Tonight's target is a type III secretion protein from Alphaproteobacteria, possibly a single domain of it, and the binder is a nanobody. Residues are numbered sequentially along each chain.

Target sequence: MKIDPRKLKRAQLLERIRTVERSRSALAASEAEATRRRLFGVAERTRSLARHYARQDDAMTGTDLRGAKAMQDQLQQLCALSEQHAEEAEQRSDATMDELASAERRMRRAEEDRRSLARAIVADLER

Starting nanobody sequence: DVQLQASGGGSVQAGGSLRLSCVASQNIDRFFSLGWYRQVPGSQRERVALIGRTRTYYAGSVEGRFTISRDNAKNSIYLQMNNLKPEDSAVYYCRAVNFYYYWGQGTQVTVSS

In silico complex, binder last:
């Protein structure tokens, strides 16, 4: 019995497609993680600056205190925004890692299906 | 410095339930996200359930069966695991996230047929 050579060709094509998909998912995950790390750093530095300025306000008196409180309010607003952006970046990084894991499973399944068919063809030829 | 202590693992037959707990050494209000990951030997850690400030996430394989919750007064998060399957067997880790990632010690969950 002859195994249709088009089956192996289709399995090889699918394996190549899944490999490209995995590579694209890996790139997306790498980019999302880099963004997450950057935004975590921004949020941490912003919070650190706000804490430092708050300690200086404890030592201030008079008219300097009104300007310092306005600056502290702006820094607290920036902290809230930067921490929101960090949370969103963390969520996106996690989502891209989930997609990468899924693409890896699809690629491994396509590889195993191609290998099984290739083994079957070799076995048929040896008869 | 943040310490996370996971507990509640154990052995259960398929269809059973377990409740995992994770207690933080600090106020959990400060974290962007808290949650549970699991790992089977030889595999990467898998995200199971997360609870953020506004959103909750579940892995597709556990949605409808697992419920994550938090109790800020006890500095704790929980994972209620119902209708357990053998494929849920793993070491479960809790994780807390702010500017850094903090991981707890694992707790073993074993589900037998």
């Amino acid at each position: 019995m002859k195994i249709d050579p088009r089956k192996l060709k289709r399995a090889q094509l699918l394996e190549r497609i899944r490999t490209v998909e995995r590579s694209r998912s890996a790139l997306a995950a790498s980019e999302a993680e880099a963004t997450r790390r950057r935004l975590f750093g921004v949020a941490e530095r912003t919070r650190s600056l706000a804490r430092h300025y708050a300690r200086q306000d404890d030592a201030m008196t008079g008219t300097d205190l009104r300007g310092a409180k306005a600056m502290q309010d702006q820094l607290q607003q920036l902290c809230a925004l930067s921490e929101q952006h960090a949370e969103e970046a963390e969520q996106r990084s996690d989502a891209t890692m989930d997609e990468l894991a899924s693409a890896e499973r699809r690629m491994r399944r396509a590889e195993e299906d191609r290998r099984s068919l290739a083994r079957a063809i070799v076995a048929d030829l040896e008869r | 410095d943040v310490q996370l202590q996971a507990s509640g693992g154990g052995s259960v037959q398929a269809g059973g339930s377990l409740r995992l707990s994770c207690v933080a050494s600090q106020n959990i209000d400060r974290f962007f996200s808290l949650g549970w990951y699991r790992q089977v030997p030889g595999s990467q850690r898998e995200r199971v359930a997360l609870i953020g400030r506004t959103r909750t996430y579940y892995a597709g394989s556990v949605e409808g069966r697992f419920t994550i919750s938090r109790d800020n007064a006890k500095n704790s998060i929980y994972l209620q695991m119902n209708n357990l399957k053998p494929e849920d067997s793993a070491v479960y880790y809790c994780r807390a996230v702010n500017f850094y990632y903090y991981w707890g010690q694992g707790t073993q969950v074993t589900v037998s047929s």

Everything that follows was computed, not measured: the structures are predictions, and the binding outcomes were read from how those predicted interfaces scored.

## Design 1: Tyr101Ser

The first replacement was Tyr101Ser, in the binder's CDR3, and it was predicted to weaken binding. In the parent, which here was the starting nanobody, Tyr101 hydrogen-bonded to the target's Arg36 and packed against Arg36, Phe40 and Glu90. With serine there, the model could not place the residue reliably, so its new contacts can't be described. The likely reason is size: serine is polar, but it has no ring to cover those neighbours. The parent stayed as it was.

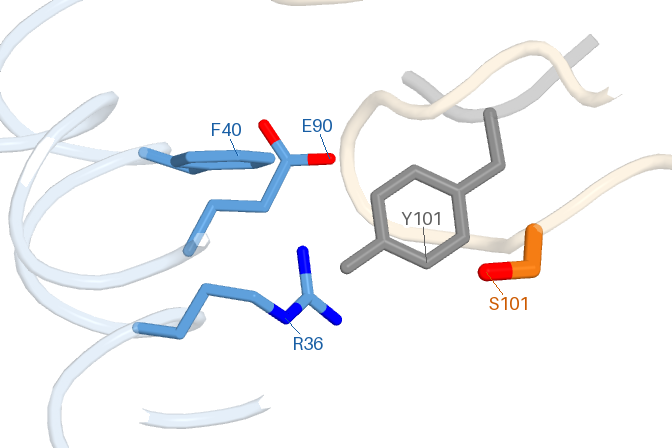
Close-up of Tyr101Ser, with the old side chain in gray, the new one in orange and the target's Arg36, Phe40 and Glu90 in blue. Throughout, dashed lines are the polar contacts of just the one model drawn; some don't hold up in repeat predictions, and the text doesn't count them.

## Design 2: Tyr101Gln

At the same CDR3 position, the next replacement was Tyr101Gln. The modelled interaction got weaker again. Glutamine is longer than serine and can hydrogen-bond, yet its placement was also too uncertain to read contacts from. What it shares with serine is the missing aromatic ring, which probably mattered beside the target's Phe40 and Arg36. The starting nanobody remained the parent.

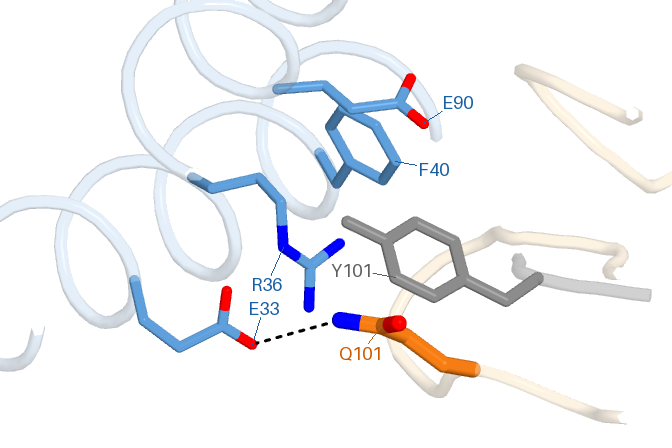
Close-up of Tyr101Gln, with the target's Glu33, Arg36, Phe40 and Glu90.

## Design 3: Tyr100Thr

One residue earlier in CDR3, the replacement was Tyr100Thr, and the score hardly moved. Tyr100 had hydrogen-bonded to and packed against the target's Glu44, while Thr100 made no lasting contact with the target. Elsewhere, the binder's Ser33 gained a hydrogen bond to Glu90 and its Arg55 a salt bridge with Glu88. Against that, Phe32 lost its packing on Glu87, Phe99 on Arg47 and Tyr101 on Phe40. These gains and losses may have roughly cancelled. With no predicted advantage, the replacement was not carried forward.

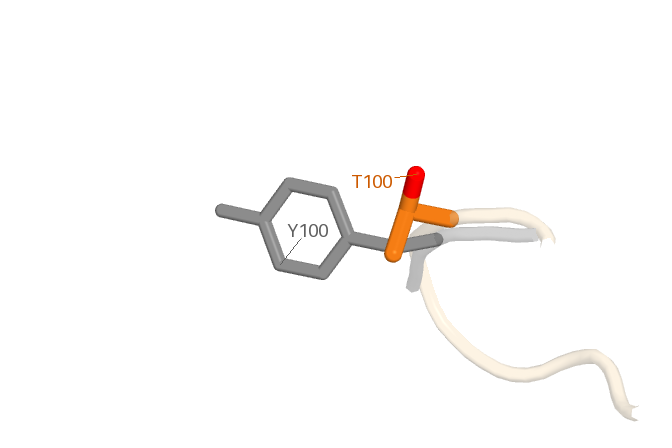
Close-up of Tyr100Thr, with the old binder laid onto the new pose and no target residue close enough to be drawn.

## Design 4: Tyr101Glu

Back at position 101, the replacement was Tyr101Glu, and this time the predicted loss was large. The parent's tyrosine had sat among the target's Arg36, Phe40 and Glu90. A glutamate might have paired with Arg36, but no dependable placement emerged to show it doing so. Like serine and glutamine, it lacked the ring; its negative charge near Glu90 may have added a further penalty. Tyr101 was kept.

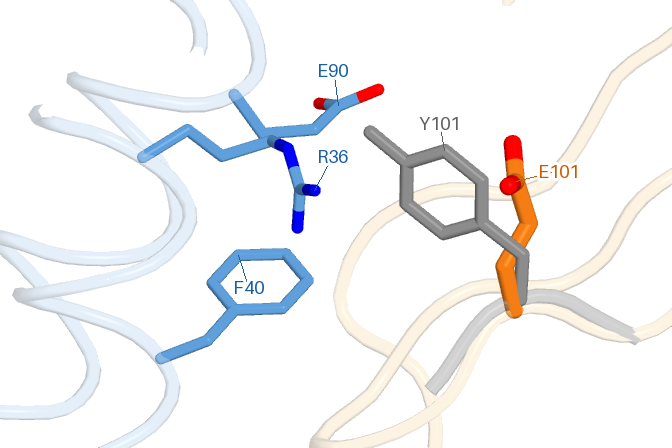
Close-up of Tyr101Glu, with the variant laid onto the earlier design's pose and the target's Arg36, Phe40 and Glu90.

## Design 5: Tyr57Asn

The next replacement, Tyr57Asn, was in CDR2, and it scored about level with the parent. Tyr57 had hydrogen-bonded to the target's Asp98; Asn57 only grazed Gln91. The whole pose shifted as well. Ser33 picked up a hydrogen bond to Glu90, Gln44 packed against Ala101, and Arg53 formed a salt bridge with Glu44. In exchange, Arg47 lost its packing on Asp94 and its salt bridge with Asp98, and Phe99 lost its contact with Ala43. With so much rearranged, the contacts don't single out a reason for the even result. The parent did not change.

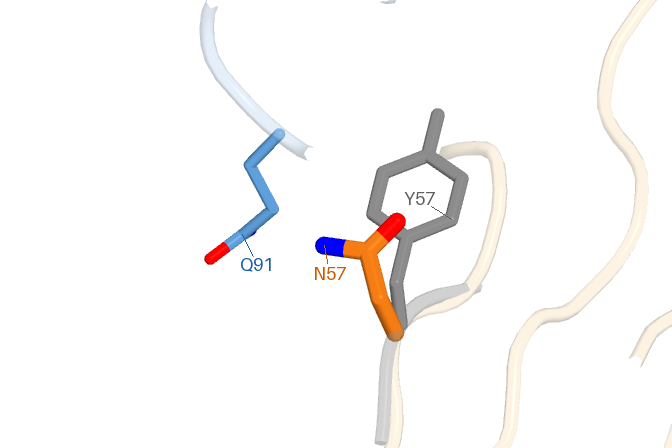
Close-up of Tyr57Asn, with the old binder laid onto the new pose and the target's Gln91.

## Design 6: Arg55Asn

Also in CDR2, Arg55Asn made no real difference to predicted binding. In the parent, Arg55 did little more than brush the target's Gln91. Asn55 hydrogen-bonded to that same residue, a sensible match of two polar side chains. A single bond of this kind between neutral groups may simply have been worth little here. Arg55 stayed in the parent.

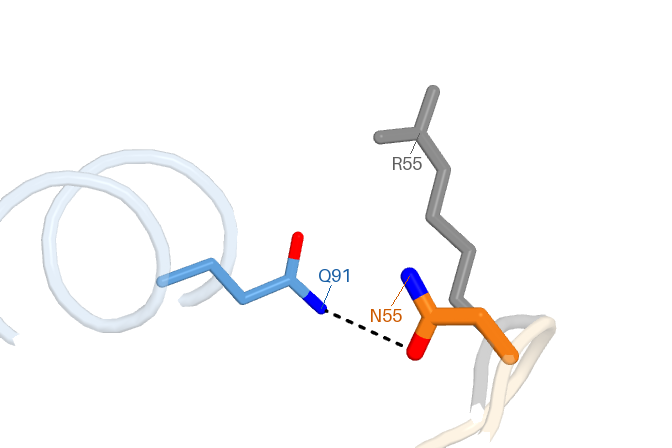
Close-up of Arg55Asn, with the target's Gln91.

## Design 7: Val97Asp

In CDR3, the replacement Val97Asp was far inferior by the score. Val97 had packed against the target's Phe40, one nonpolar side chain against another. Aspartate is about as small but carries a negative charge, which is poorly suited to an aromatic neighbour, and the model no longer settled on a trustworthy placement. The starting nanobody was still the parent.

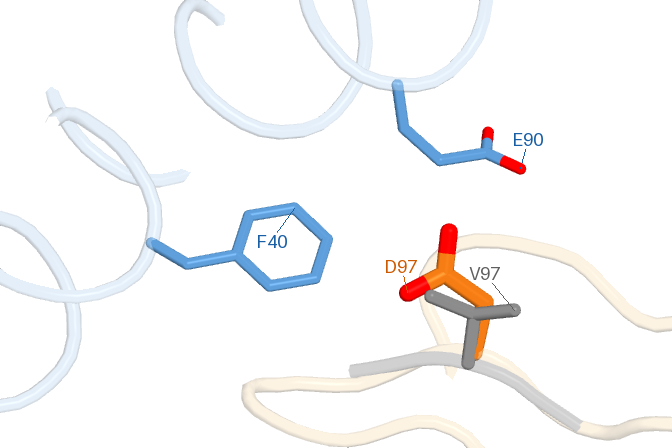
Close-up of Val97Asp, with the variant laid onto the earlier design's pose and the target's Phe40 and Glu90.

## Design 8: Phe99Tyr

Still in CDR3, the replacement Phe99Tyr was predicted to strengthen binding. Phe99 had packed against the target's Ala43, Glu44, Arg47 and Glu83. Tyr99 kept all of that packing and added a hydrogen bond to Glu83. The tyrosine's hydroxyl probably explains the gain, since it let the ring stay where it was while giving the acidic residue a polar partner. Phe99Tyr was carried forward, and this design became the parent.

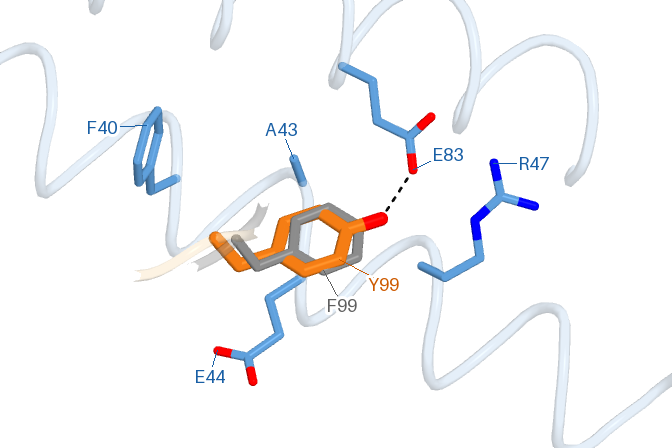
Close-up of Phe99Tyr, with the target's Phe40, Ala43, Glu44, Arg47 and Glu83.

## Design 9: Arg53Trp

With Tyr99 in place, the CDR2 replacement Arg53Trp brought another predicted gain. Arg53 had made a salt bridge with the target's Glu83. Trp53 gave that up and packed against Ala43, Glu44, Arg47 and Glu83, much the same patch that Tyr99 had been covering.

The pose shifted to allow it. Tyr99 lost its packing on Ala43 and Glu44, and Val97 lost Phe40. Meanwhile the binder's Asp29 formed salt bridges with Arg47 and Arg51, and the side chain of Gln44 hydrogen-bonded to the backbone of Asp98. The broad tryptophan ring plausibly helped, but the shift makes its own share hard to separate. The parent now carried Phe99Tyr and Arg53Trp.

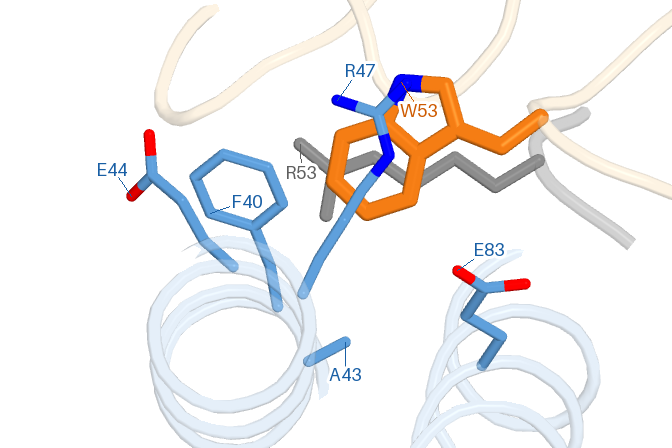
Close-up of Arg53Trp, with the old binder laid onto the new pose and the target's Phe40, Ala43, Glu44, Arg47 and Glu83.

## Design 10: Tyr99Glu

In the shifted pose, CDR3 was revisited with Tyr99Glu, and the modelled interaction became weaker. Tyr99 now packed against the target's Arg37, while its backbone hydrogen-bonded to Arg36 and Arg37. Glu99 kept only the backbone bond to Arg36. Trp53 and Thr54 did gain backbone hydrogen bonds to Glu83. Although glutamate's charge ought to suit arginines, the model showed no salt bridge, so losing the ring's packing on Arg37 is the likelier cause. Tyr99 was retained.

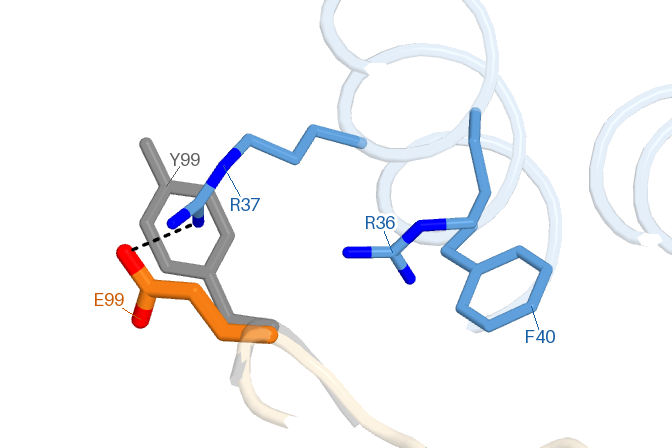
Close-up of Tyr99Glu, with the target's Arg36, Arg37 and Phe40.

## Design 11: Leu50Tyr

Leu50Tyr, in CDR2, was inferior by the score. That is awkward, because its visible contacts improved. Leu50 had scarcely met the target's Glu90, whereas Tyr50 packed against Glu87 and hydrogen-bonded to Gln91, and Arg55 gained packing on Gln84. The contacts don't explain the predicted loss. The parent kept Leu50.

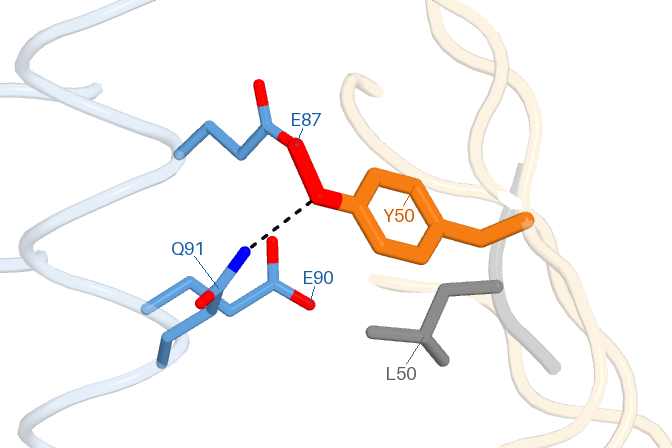
Close-up of Leu50Tyr, with the target's Glu87, Glu90 and Gln91.

## Design 12: Trp53Ala

The replacement Trp53Ala, in CDR2, was predicted to weaken binding. Trp53 had packed against the target's Ala43, Glu44, Arg47 and Glu83; Ala53 reached only Glu83, with a backbone hydrogen bond to Glu87.

The surroundings partly compensated: Phe32 moved onto Ala43 and Glu44, though it left Ala86. Asp29 lost its salt bridges with Arg47 and Arg51, keeping a backbone hydrogen bond to Arg47. Alanine is probably just too small to cover what the tryptophan had covered. Trp53 stayed.

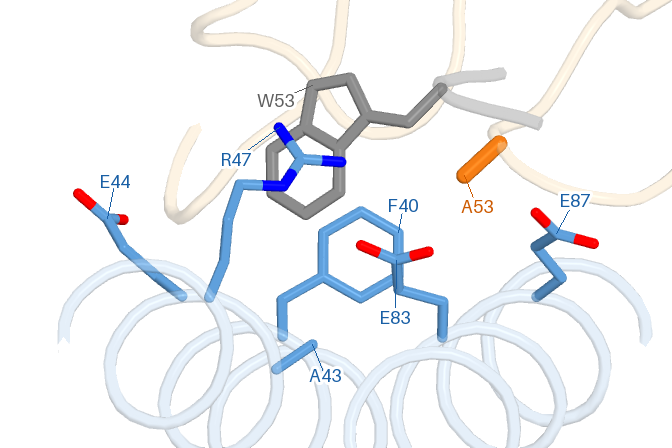
Close-up of Trp53Ala, with the target's Phe40, Ala43, Glu44, Arg47, Glu83 and Glu87.

## Design 13: Tyr99Val

Tyr99Val, in CDR3, also gave a predicted loss. As with glutamate, the backbone bond to the target's Arg36 survived, while the contacts with Arg37 disappeared. Asn98 lost its packing on Phe40 too. New contacts appeared elsewhere, with Phe32 against Ala43 and backbone hydrogen bonds from Asp29 to Arg47 and from Thr54 to Glu83, but they evidently didn't make up the difference. Valine is nonpolar and glutamate is charged, so the shared lack of an aromatic ring is the simplest reading. The parent was unchanged.

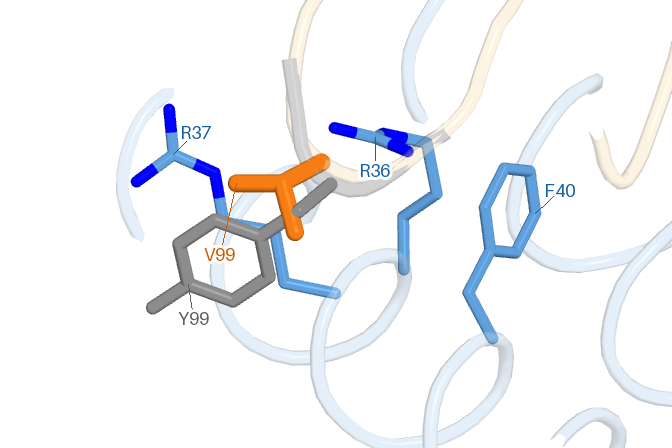
Close-up of Tyr99Val, with the target's Arg36, Arg37 and Phe40.

## Design 14: Trp53Asn

Position 53 in CDR2 came up again with Trp53Asn, which was predicted to bind less well than the parent. Asn53 both hydrogen-bonded to and packed against the target's Glu83, and its backbone bonded to Glu87. It lost the tryptophan's packing on Ala43, Glu44 and Arg47. Phe32 took up contacts with Ala43 and Glu44 but left Ala86 and Glu87, and Asp29 exchanged its salt bridge with Arg47 for a backbone hydrogen bond. As with alanine, the smaller side chain probably covered too little, even with a polar group to offer. Trp53 was kept.

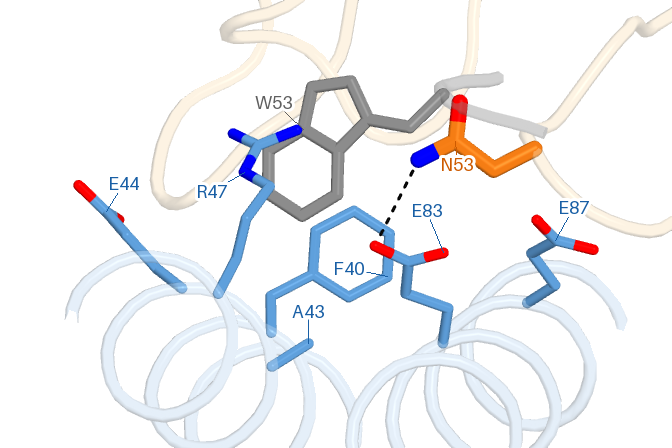
Close-up of Trp53Asn, with the target's Phe40, Ala43, Glu44, Arg47, Glu83 and Glu87.

## Design 15: Arg55Ser

Arg55Ser, in CDR2, led to a large predicted loss. Since the pose had shifted, Arg55 no longer just brushed Gln91; it packed against the target's Glu87 and formed a salt bridge with it. Ser55 kept only a hydrogen bond to Glu87. Losing the positive charge opposite an acidic residue is the likely reason. It would also fit the earlier asparagine result, when Arg55 had no such salt bridge to lose. Arg55 remained in the parent.

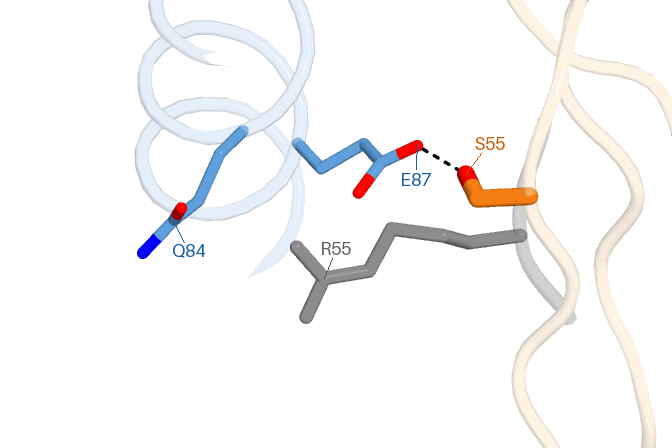
Close-up of Arg55Ser, with the target's Gln84 and Glu87.

## Design 16: Thr54Leu

Next to it in CDR2, Thr54Leu was far inferior by the score. The side chain of Thr54 had hydrogen-bonded to the target's Glu83. Leu54 packed against Ala80 and Glu83, and its backbone bonded to Glu83, but a leucine side chain cannot hydrogen-bond. Putting a greasy group beside a charged one may account for part of the drop, though its size is more than these contacts would suggest. Thr54 was kept.

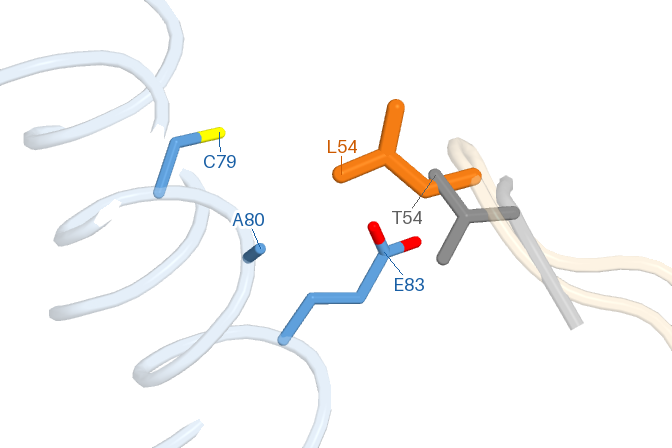
Close-up of Thr54Leu, with the target's Cys79, Ala80 and Glu83.

## Design 17: Gly52Ser

The CDR2 replacement Gly52Ser was superior by the score. Gly52 had made no lasting contact with the target. Ser52 hydrogen-bonded to and packed against Glu83, and the backbones of Trp53, Thr54 and Arg55 all gained hydrogen bonds to that same residue. The one listed cost was Asn98's packing on Phe40. A small polar side chain where there had been none seems a good match for an acidic neighbour. The parent now carried Phe99Tyr, Arg53Trp and Gly52Ser.

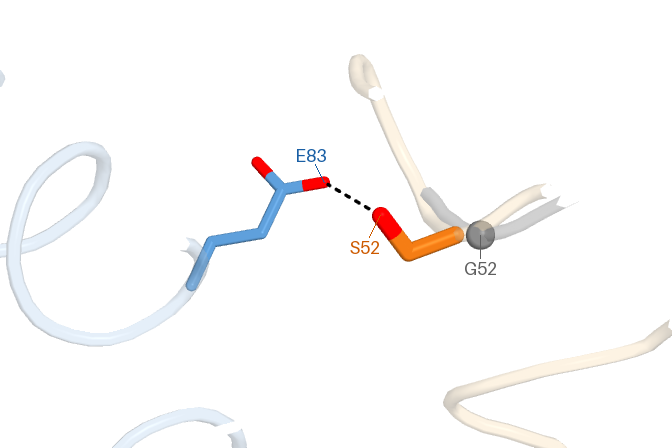
Close-up of Gly52Ser, with the target's Glu83.

## Design 18: Leu50Glu

Leu50Glu, in CDR2, was predicted to weaken binding severely. Leu50 had only a marginal contact with the target's Glu90, and the glutamate could not be placed with any assurance. Like charges repel, so a second acid near Glu90 is a reasonable suspect. Leu50 stayed in the parent.

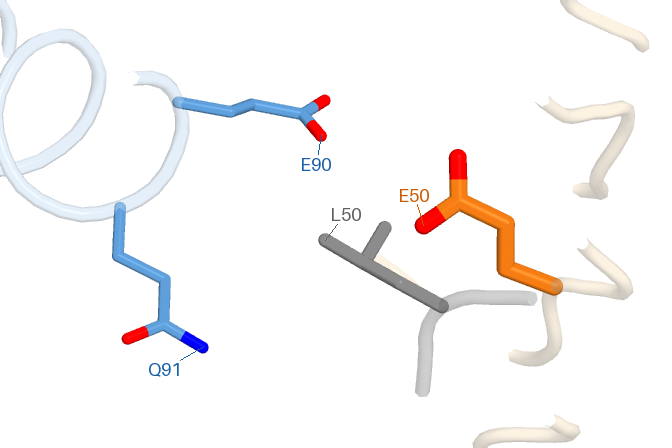
Close-up of Leu50Glu, with the target's Glu90 and Gln91.

## Design 19: Ser52Arg

Ser52Arg, again in CDR2, produced a large predicted loss. Ser52's hydrogen bond to the target's Glu83 and its packing there were gone. Arg52 packed against Glu87 and made a salt bridge with Glu90, and Trp53 gained packing on Phe40 and Ala86. However, Asp29 lost its salt bridges with Arg47 and Arg51, and Phe32 lost Glu83. The larger side chain may have disturbed a well-fitted neighbourhood, so that its own new salt bridge did not pay for the damage. The parent kept Ser52.

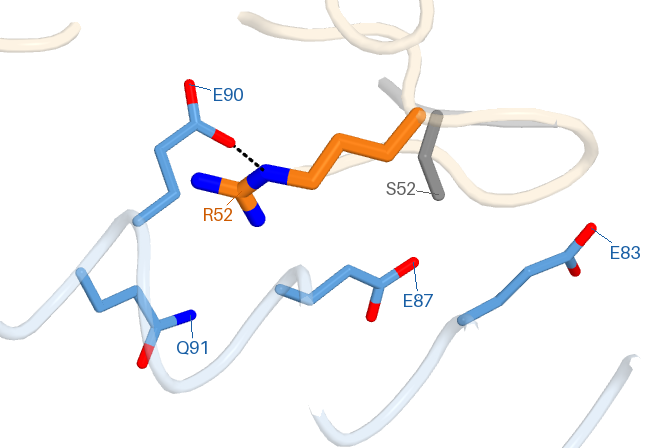
Close-up of Ser52Arg, with the target's Glu83, Glu87, Glu90 and Gln91.

## The design that came out on top

The best design overall was the starting nanobody with Phe99Tyr, Arg53Trp and Gly52Ser. It was predicted to bind far more strongly than the start, and its modelled interface was a confident one.

Final nanobody sequence: DVQLQASGGGSVQAGGSLRLSCVASQNIDRFFSLGWYRQVPGSQRERVALISWTRTYYAGSVEGRFTISRDNAKNSIYLQMNNLKPEDSAVYYCRAVNYYYYWGQGTQVTVSS

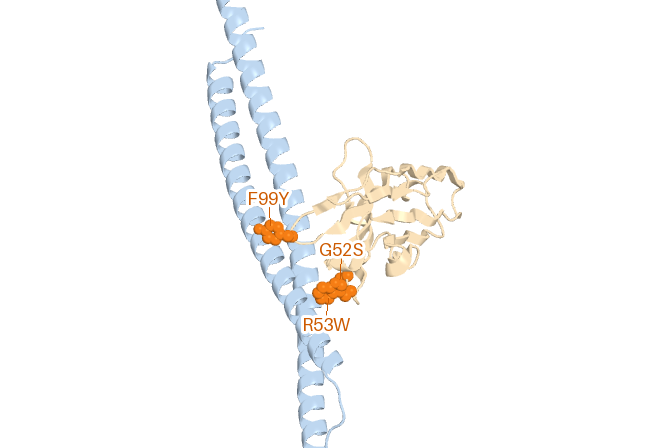
The whole final complex, with the target in pale blue, the binder in pale orange and the side chains that differ from the start as orange spheres.

## What this target wants from a binder

The predictions favor a binder that combines aromatic rings with well-placed polar and positive groups, because the target's surface here mixes acids, arginines and a few nonpolar residues such as Phe40 and Ala43.

In CDR3, they favor tyrosine at 101, where serine, glutamine and glutamate all scored lower, and at 99, where it beat phenylalanine in the first pose and glutamate and valine in the later one. At 97 they favor a small nonpolar residue over aspartate, beside Phe40.

In CDR2, they favor tryptophan at 53 over arginine, alanine and asparagine, with the caution that the whole pose moved when it arrived. Serine at 52 and threonine at 54 suited Glu83, whereas arginine at 52 and leucine at 54 did not. Arginine at 55 mattered once it faced Glu87, but not before. Leucine at 50 was better left alone, though only the glutamate result there has an easy explanation. Positions 57 and 100 looked tolerant in the starting pose; they weren't tested again after it moved.

Arg47 and Arg95 in the binder also paired with target acids such as Asp94, and Asp29 paired with Arg47 and Arg51. Those partnerships look sensible, but no replacement tested them directly.

What the predictions advise against is extra negative charge near Glu90 or Phe40, small side chains where a ring is doing the covering, and judging a replacement by its own new contacts alone. Tyr50 and Arg52 both gained contacts, and both designs still scored below their parents.